# Mutating a minibinder against a Tannerella DUF2442 protein

The target is a DUF2442 domain-containing protein from Tannerella.

Target sequence: MEKIKEVWFADGRIFVRTDQGRVHSRPLEAFPRLKRATEEQRKAYTIEMRGQALRWKEMDEDIHISSFYEVAEPEPNNEVAMLFMRFPGLKVQDVAQHMGVDESLLEKYLYGIRKPSPKRMEQLRSALRVPEKAM

Starting binder sequence: MSIEEILKEIDEAIEEESKELNKKIKKLVKQLKKLGIPKEEVEELIEKRRKKSKDFDIRDLYARALRIVEEEYKK

Here is the predicted structure of the unmutated complex.
């Protein structure tokens, strides 16, 4: 398995160069904590598992080299994104807190990186209607 | 808790991306280690589950579980 040797950020993506001389990349939308991170935070990684993984301990984020072989690109025109467009004053962090889910999971839904289950989609629809009372 | 029950809890935590996911996976991996399951067998079981998923984000979270296995079995 390839070993990660170099990491850099450009064009809204994370790039790696491997010991085989190959260059791979993933969109930062796949790693919302890294997308929100400062340049200093992005540089503060360790290489783990004998070169097979990256670890950002501060933000509790991991990327395994296999993630660069099975690339999901963002899909901004998804059902969750369309729901949030109907409520422009609503913050992702507030909805995530209300639902008891991680903000990064909800961001992945918004970016189209992860497709919510039917049950999760119903929870999202319900949560967006509950604030109607501003309870 | 049986091996299968522990693995099912890992599956559920990953599917829902539970809060403090790394802590929850770490606890479950410690239970597998306590049952005497060799590191290589745990890695194989997690890799098999990772390969069954068609969702690339879920596959990434199983790869995170592999890193946690590596870390816990060093102790």
């Amino acid at each position: 398995m390839e070993k990660i040797k170099e990491v850099w950020f450009a064009d809204g993506r994370i790039f790696v160069r491997t010991d085989q001389g190959r260059v791979h990349s993933r969109p930062l939308e796949a790693f919302p904590r890294l997308k929100r991170a400062t340049e200093e935070q992005r540089k503060a990684y360790t290489i783990e598992m004998r070169g097979q993984a990256l670890r950002w301990k501060e933000m509790d984020e991991d990327i395994h080299i296999s993630s660069f072989y099975e690339v999901a690109e963002p899909e901004p025109n998804n059902e969750v994104a369309m729901l949030f467009m109907r409520f422009p004053g609503l913050k992702v962090q507030d909805v995530a807190q209300h639902m008891g889910v991680d903000e990064s999971l909800l961001e992945k839904y918004l970016y189209g990186i992860r497709k919510p289950s039917p049950k999760r989609m119903e929870q999202l629809r319900s949560a967006l209607r509950v604030p109607e009372k501003a309870m | 808790m049986s091996i299968e029950e522990i693995l099912k809890e890992i599956d559920e935590a990953i599917e829902e991306e539970s809060k403090e996911l790394n802590k929850k996976i770490k606890k479950l991996v410690k239970q597998l280690k306590k049952l005497g399951i060799p590191k290589e067998e745990v890695e194989e079981l997690i890799e098999k589950r990772r390969k069954k998923s068609k969702d690339f984000d879920i596959r990434d979270l199983y790869a995170r579980a592999l890193r946690i296995v590596e870390e816990e079995y060093k102790k």

All structures and binding outcomes described here are predicted rather than measured.

## Trial 1: Glu17Tyr/Arg64Tyr

Tyrosine replaces two charged binder residues. Glu17, in a loop, lies against target Leu105 and forms salt bridges with target Lys108 and Arg114. Arg64, in helix 4, pairs with target Glu61 and Asp62, although it also sits near the target's positive Arg33.

The mutations are predicted to impair binding severely, and the variant cannot be placed reliably on the target. Removing complementary charges from separate patches is a plausible cause, but neither mutation can be singled out.

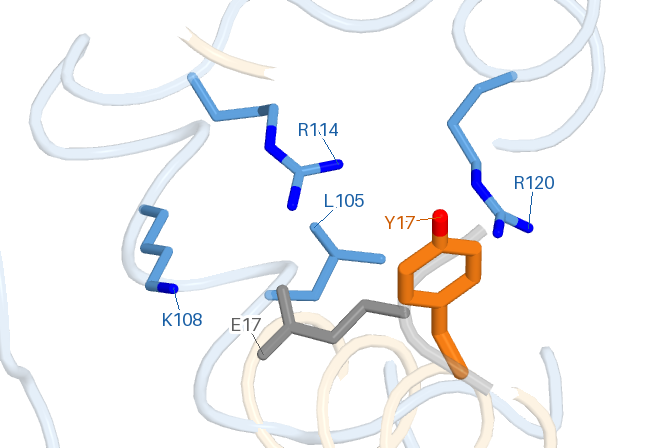
Glu17Tyr overlaid on the parent's pose, with the old side chain gray, the new one orange, and target Leu105, Lys108, Arg114 and Arg120 blue. The close-ups each come from a single predicted structure, whose polar contacts are dashed; the text counts only contacts that most of the models share.

## Trial 2: Phe56His/Arg64Asp

Binder Phe56, in helix 4, rests on target Glu70, Val71 and Ala72. It becomes histidine, while binder Arg64, facing target Glu61 and Asp62, becomes aspartate.

This pair is predicted to impair binding greatly, leaving no well-defined complex. The target's carboxylates probably repel the aspartate, and histidine may also offer too little nonpolar surface.

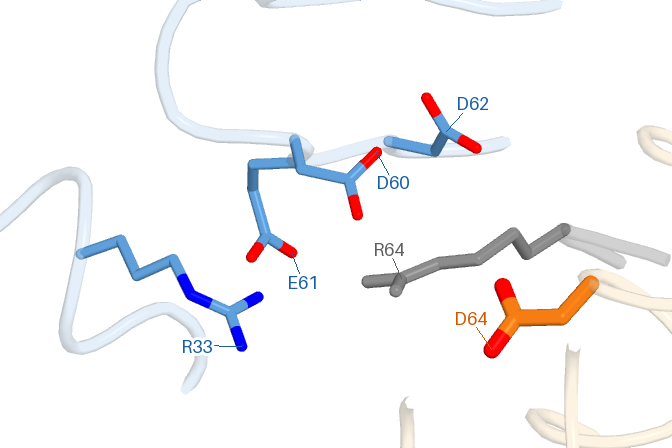
Arg64Asp overlaid on the parent's pose, near target Arg33, Asp60, Glu61 and Asp62.

## Trial 3: Phe56Trp

The binder's phenyl ring, lying along target residues 70 to 72, is exchanged for the larger indole of tryptophan.

The mutation is predicted to improve binding greatly, and the variant becomes the parent. The binder shifts, and Trp56 meets target Ala30, Phe31, Ser67, Glu70, Lys108 and Ile113, with a backbone hydrogen bond to Ser67. Binder Glu17 loses its salt bridge to target Lys108 but gains a main-chain hydrogen bond to target Asp102, and binder Arg50 now bonds to target His64. The broad indole probably anchors the binder by spanning several segments of the target chain.

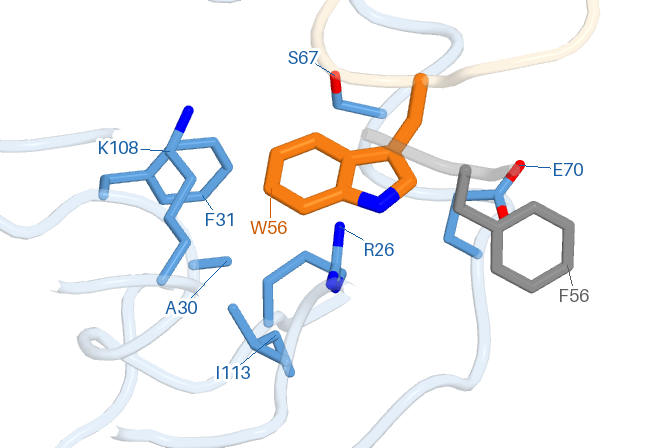
Phe56Trp among target Arg26, Ala30, Phe31, Ser67, Glu70, Lys108 and Ile113.

## Trial 4: Glu17Lys/Glu47Leu

Lysine replaces binder Glu17, which contacts target Asp102 and Leu105 and pairs with target Arg114. Leucine replaces binder Glu47, a helix 3 residue that only grazes target Met49.

Binding is predicted to be strongly impaired, and no convincing arrangement of the two chains emerges. A positive charge beside target Arg114 is the likelier problem, though the leucine may contribute.

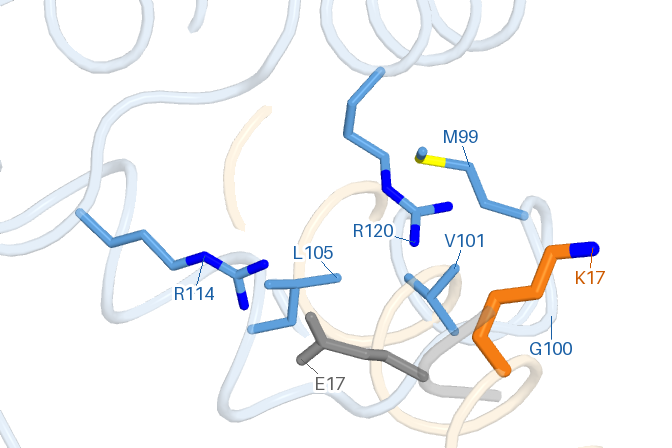
Glu17Lys overlaid on the parent's pose, near target Val101, Leu105, Arg114 and Arg120.

## Trial 5: Asn22Arg/Asp57Trp

Binder Asn22, in helix 2, hydrogen-bonds to target Asp60 and becomes arginine. Binder Asp57, in helix 4, forms salt bridges with target Lys108 and Arg114 and becomes tryptophan.

Together they are predicted to impair binding sharply, with the binder's position left uncertain. Both new side chains are much larger, so crowding at either polar site could be responsible.

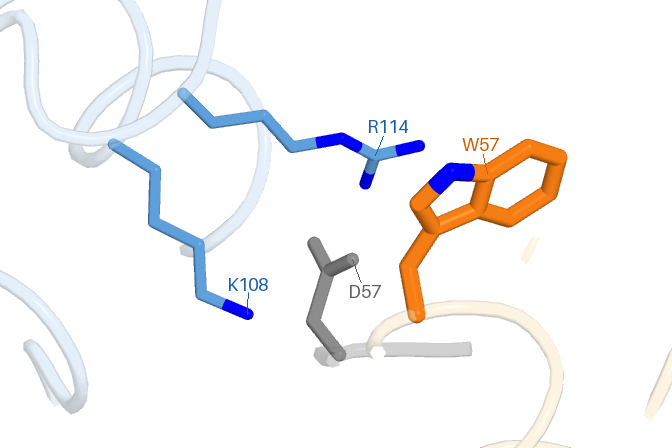
Asp57Trp overlaid on the parent's pose, beside target Lys108 and Arg114.

## Trial 6: Trp56Pro

Proline takes the place of binder Trp56, whose ring reaches target Phe31, Ile113 and their neighbours.

This single mutation is predicted to impair binding severely, and it yields no dependable model of the complex. Proline probably cannot fill the space left by the indole, and its lack of an amide hydrogen may also disturb the local backbone.

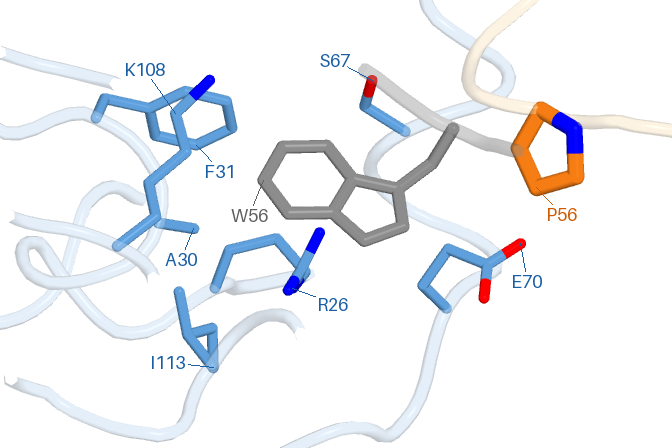
Trp56Pro overlaid on the parent's pose, with target Ala30, Phe31, Ser67 and Ile113.

## Trial 7: Asp60Asn/Arg67Lys

Both mutations lie in helix 4. Binder Asp60 touches target Asp62 and Ile63 and hydrogen-bonds to target Ser67 and the backbone of target His64. Binder Arg67 lies against target Arg55 and pairs with target Asp60 and Asp62.

Conservative as they are, the changes are predicted to impair binding greatly, and no clear binding mode remains. One or both sites may demand exact geometry: an amide accepts hydrogen bonds less strongly than a carboxylate, and lysine lacks arginine's flat array of donors.

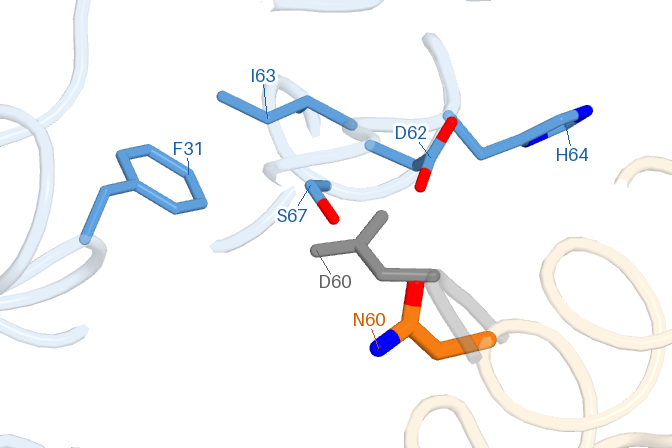
Binder Asp60Asn overlaid on the parent's pose, near target Asp62, Ile63, His64 and Ser67.

## Trial 8: Ser18Leu/Arg67Gln

Binder Ser18, a loop residue in marginal contact with target Gly100, Val101 and Asp102, becomes leucine. Glutamine replaces binder Arg67, the partner of target Asp60 and Asp62.

A large impairment of binding is predicted, with no trustworthy placement of the binder. Neutral glutamine cannot keep the salt bridges, which may explain the result, but leucine could also upset the loop.

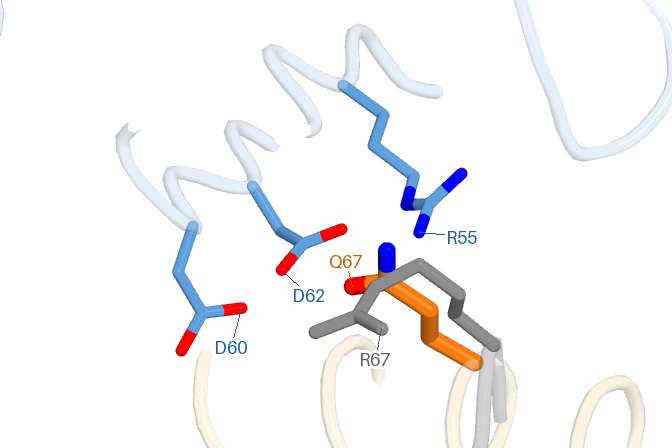
Arg67Gln overlaid on the parent's pose, facing target Arg55, Asp60 and Asp62.

## Trial 9: Ser18Pro

Binder Ser18, at the fringe of target residues 100 to 102, now changes alone, to proline.

The mutation is predicted to impair binding markedly. Pro18 lies against target Asp60 instead, and binder Glu17 loses both its main-chain bond to target Asp102 and its contact with target Leu105. Proline's restricted backbone probably reshapes the loop, showing how a residue with little contact of its own can matter by positioning its neighbours.

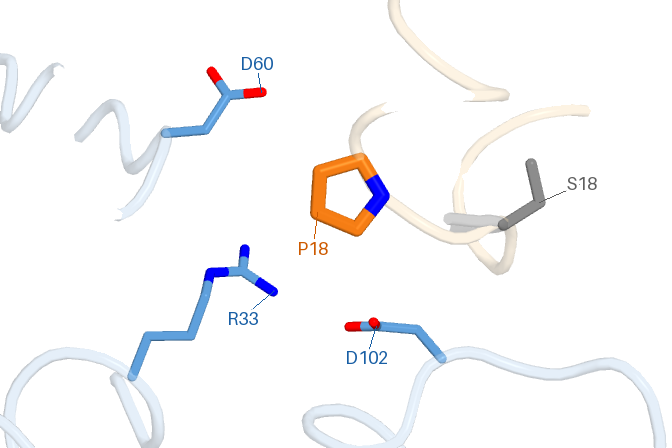
Ser18Pro with the parent overlaid on the new pose, showing target Arg33, Asp60 and Asp102.

## Trial 10: Trp56Lys/Arg64Lys

Lysine replaces both binder Trp56, seated against target Phe31 and Ile113, and binder Arg64, which pairs with target Asp60 and Asp62 and bonds to the backbone of the former.

The combination is predicted to impair binding heavily, and the complex is poorly defined. A slender, charged chain is probably a poor substitute for the indole. Lys64 preserves the charge but may not reproduce arginine's hydrogen bonding.

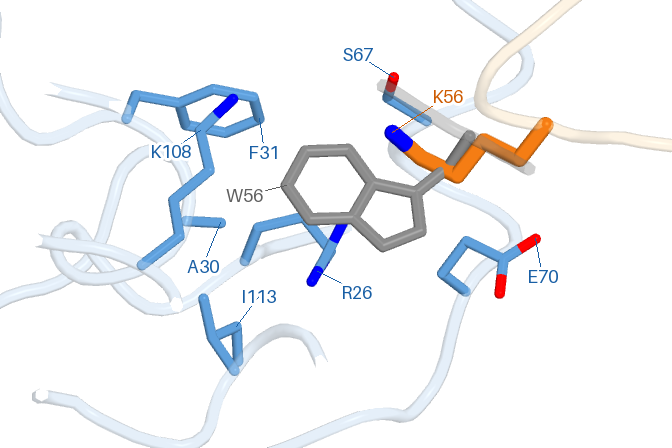
Trp56Lys overlaid on the parent's pose, among target Arg26, Phe31, Glu70, Lys108 and Ile113.

## Trial 11: Glu17Asn/Trp56Gln

Neutral amides replace binder Glu17, the partner of target Arg114, and binder Trp56, which covers the surface around target Phe31.

These mutations are predicted to impair binding greatly, giving no credible docked structure. In light of Trp56Pro, loss of the aromatic ring is the more likely cause.

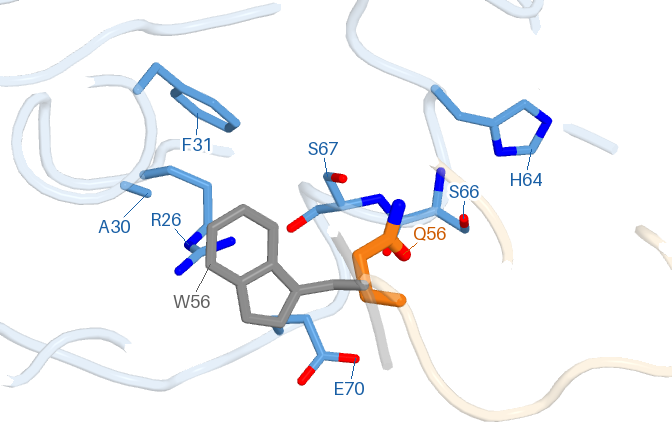
Trp56Gln overlaid on the parent's pose, near target Phe31, His64, Ser66, Ser67 and Glu70.

## Trial 12: Asn22Ser/Asp57Ser

Serine replaces binder Asn22, hydrogen-bonded to target Asp60, and binder Asp57, paired with target Lys108 and Arg114.

The pair is predicted to improve binding, and both mutations pass into the parent. Ser22 keeps the bond to target Asp60, while Ser57 hydrogen-bonds to target Lys108 and rests against target Arg114. That arginine finds a new salt bridge with binder Asp55, and binder Trp56 gains contact with target Arg26 while easing away from target Ser67. Small polar side chains may let the interface settle as a neighbour takes over the charge pairing, though each serine's share is unknown.

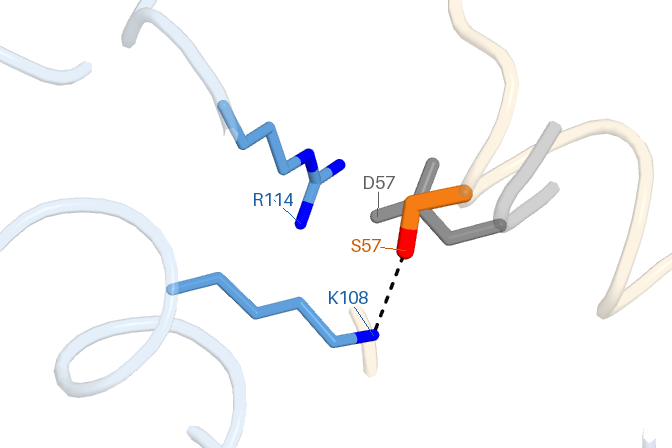
Asp57Ser beside target Lys108 and Arg114.

## Trial 13: Glu17Trp/Lys19Met

In the binder's loop, tryptophan replaces Glu17, which contacts target Asp102, Leu105 and Arg114. Methionine replaces binder Lys19, which leans on target Val101.

Binding is predicted to remain essentially unchanged, so the parent is retained. Trp17 keeps the main-chain bond to target Asp102 and lies across target Leu105, Lys108 and Arg114. Met19 touches target Gln97, Gly100 and Val101, with a main-chain bond to Gly100. These gains may be offset by the lost salt bridge and by the separation of binder Ser57 from target Lys108 and Arg114.

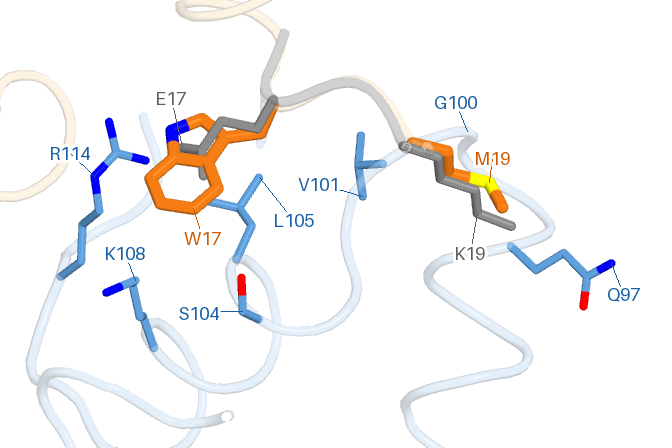
Glu17Trp/Lys19Met with target Gln97, Gly100, Val101, Leu105, Lys108 and Arg114.

## Trial 14: Glu17Asn/Leu66Ile

Binder Glu17, still engaging target Asp102, Leu105 and Arg114, becomes asparagine. Binder Leu66, in helix 4 and just within reach of target Met49, becomes isoleucine.

An improvement in binding is predicted, and this variant becomes the parent. Asn17 retains only the main-chain bond to target Asp102, while Ile66 settles against target Met49. Binder Trp56 regains target Ser67, and binder Arg59 hydrogen-bonds to target Ser66. A better fit along helix 4 may account for the gain, but neither mutation is tested alone. The tolerance of Asn17 here also points to Trp56Gln as the main liability in trial 11.

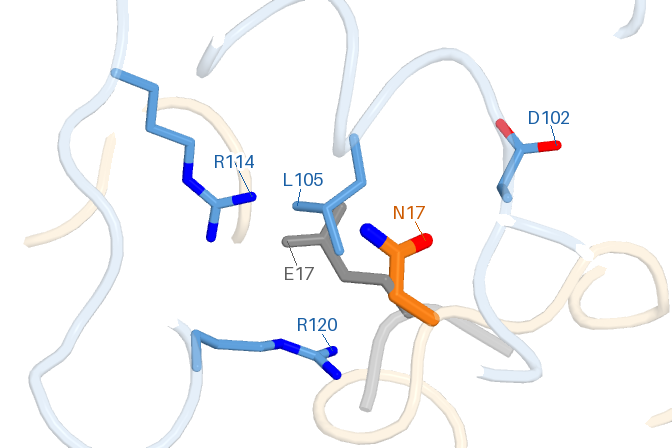
Glu17Asn near target Asp102, Leu105, Arg114 and Arg120.

## Trial 15: Ala63Arg

Binder Ala63, in helix 4, sits against target His64. Arginine replaces its methyl group with a long, charged chain.

The mutation is predicted to impair binding severely. Arg63 forms a salt bridge with target Glu70, but the binder shifts, and its residues 15 to 17 lose their backbone hydrogen bonds to target Arg120 and Asp102. Arginine probably does not fit the space that alanine occupies, and the new ion pair appears not to repay the displacement.

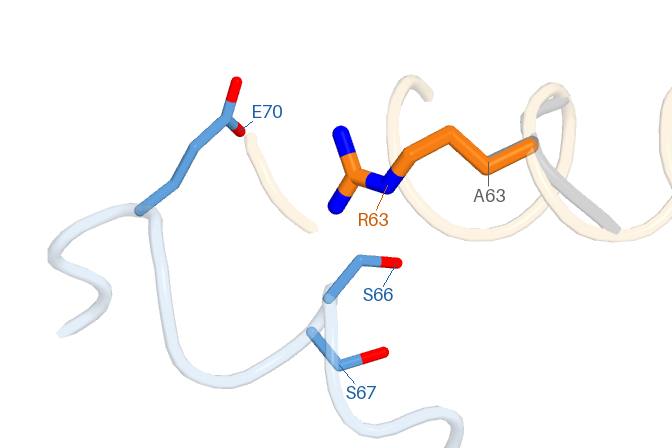
Ala63Arg with the parent overlaid on the new pose, showing target Ser66, Ser67 and Glu70.

## Trial 16: Arg50Met/Trp56Pro

Binder Arg50, in helix 3, lies against target His64 and hydrogen-bonds to it. It becomes methionine, while proline replaces binder Trp56 at the site around target Phe31 and Ile113.

Together the mutations are predicted to impair binding greatly. The binder moves, Met50 touches target His64 without the hydrogen bond, and Pro56 reaches only target Ser67 and Glu70. The missing indole probably explains much of the loss, as Trp56Pro alone is damaging in an earlier parent.

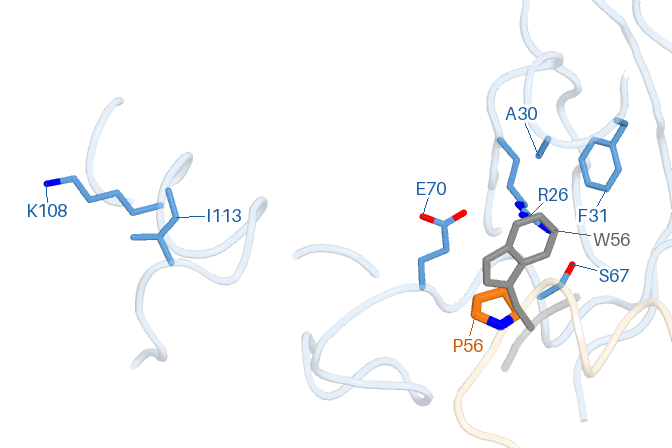
Trp56Pro among target Arg26, Ala30, Phe31, Ser67, Glu70, Lys108 and Ile113.

## Glu17Asn/Asn22Ser/Phe56Trp/Asp57Ser/Leu66Ile

The best design is the variant from trial 14, which also carries the mutations of trials 3 and 12. Together they are predicted to improve binding greatly over the start, and the interface is modelled with confidence.

Final binder sequence: MSIEEILKEIDEAIEENSKELSKKIKKLVKQLKKLGIPKEEVEELIEKRRKKSKDWSIRDLYARAIRIVEEEYKK

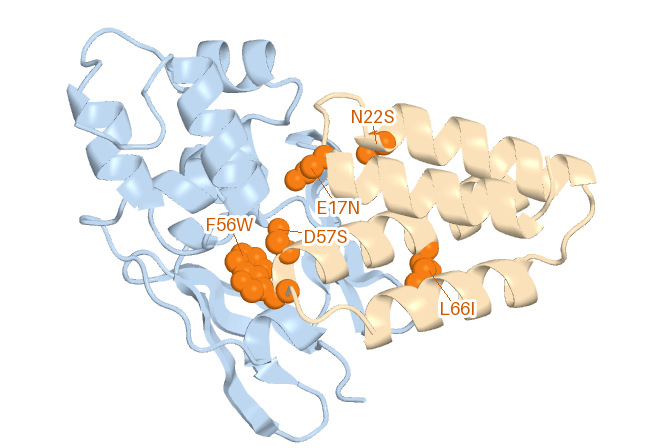
The final complex, with the target pale blue, the binder pale orange, and side chains that differ from the start as orange spheres.

## What the target asks of a binder

The predictions favor an interface carried by helix 4, with tryptophan at binder position 56 spanning the site around target Phe31 and Ile113. Along that helix, they favor Arg64 and Arg67 opposite target Asp60 and Asp62, and an aspartate at binder position 60 bonding to target His64 and Ser67, although the evidence for these three comes from paired mutations. Binder Arg50 and Arg59 add polar contacts in the final model.

Around this core, the favored binder has a compact alanine at 63, small polar serines at 22 and 57, and isoleucine at 66 against target Met49. Binder position 17 seems to contribute chiefly through its main-chain bond to target Asp102, and need not be acidic.

The predictions argue against proline at binder positions 18 or 56, and against arginine at 63. Less directly, they discourage polar replacements for Trp56, bulky residues at 22 and 57 together, and charges that match the facing target surface, such as lysine at 17 or aspartate at 64.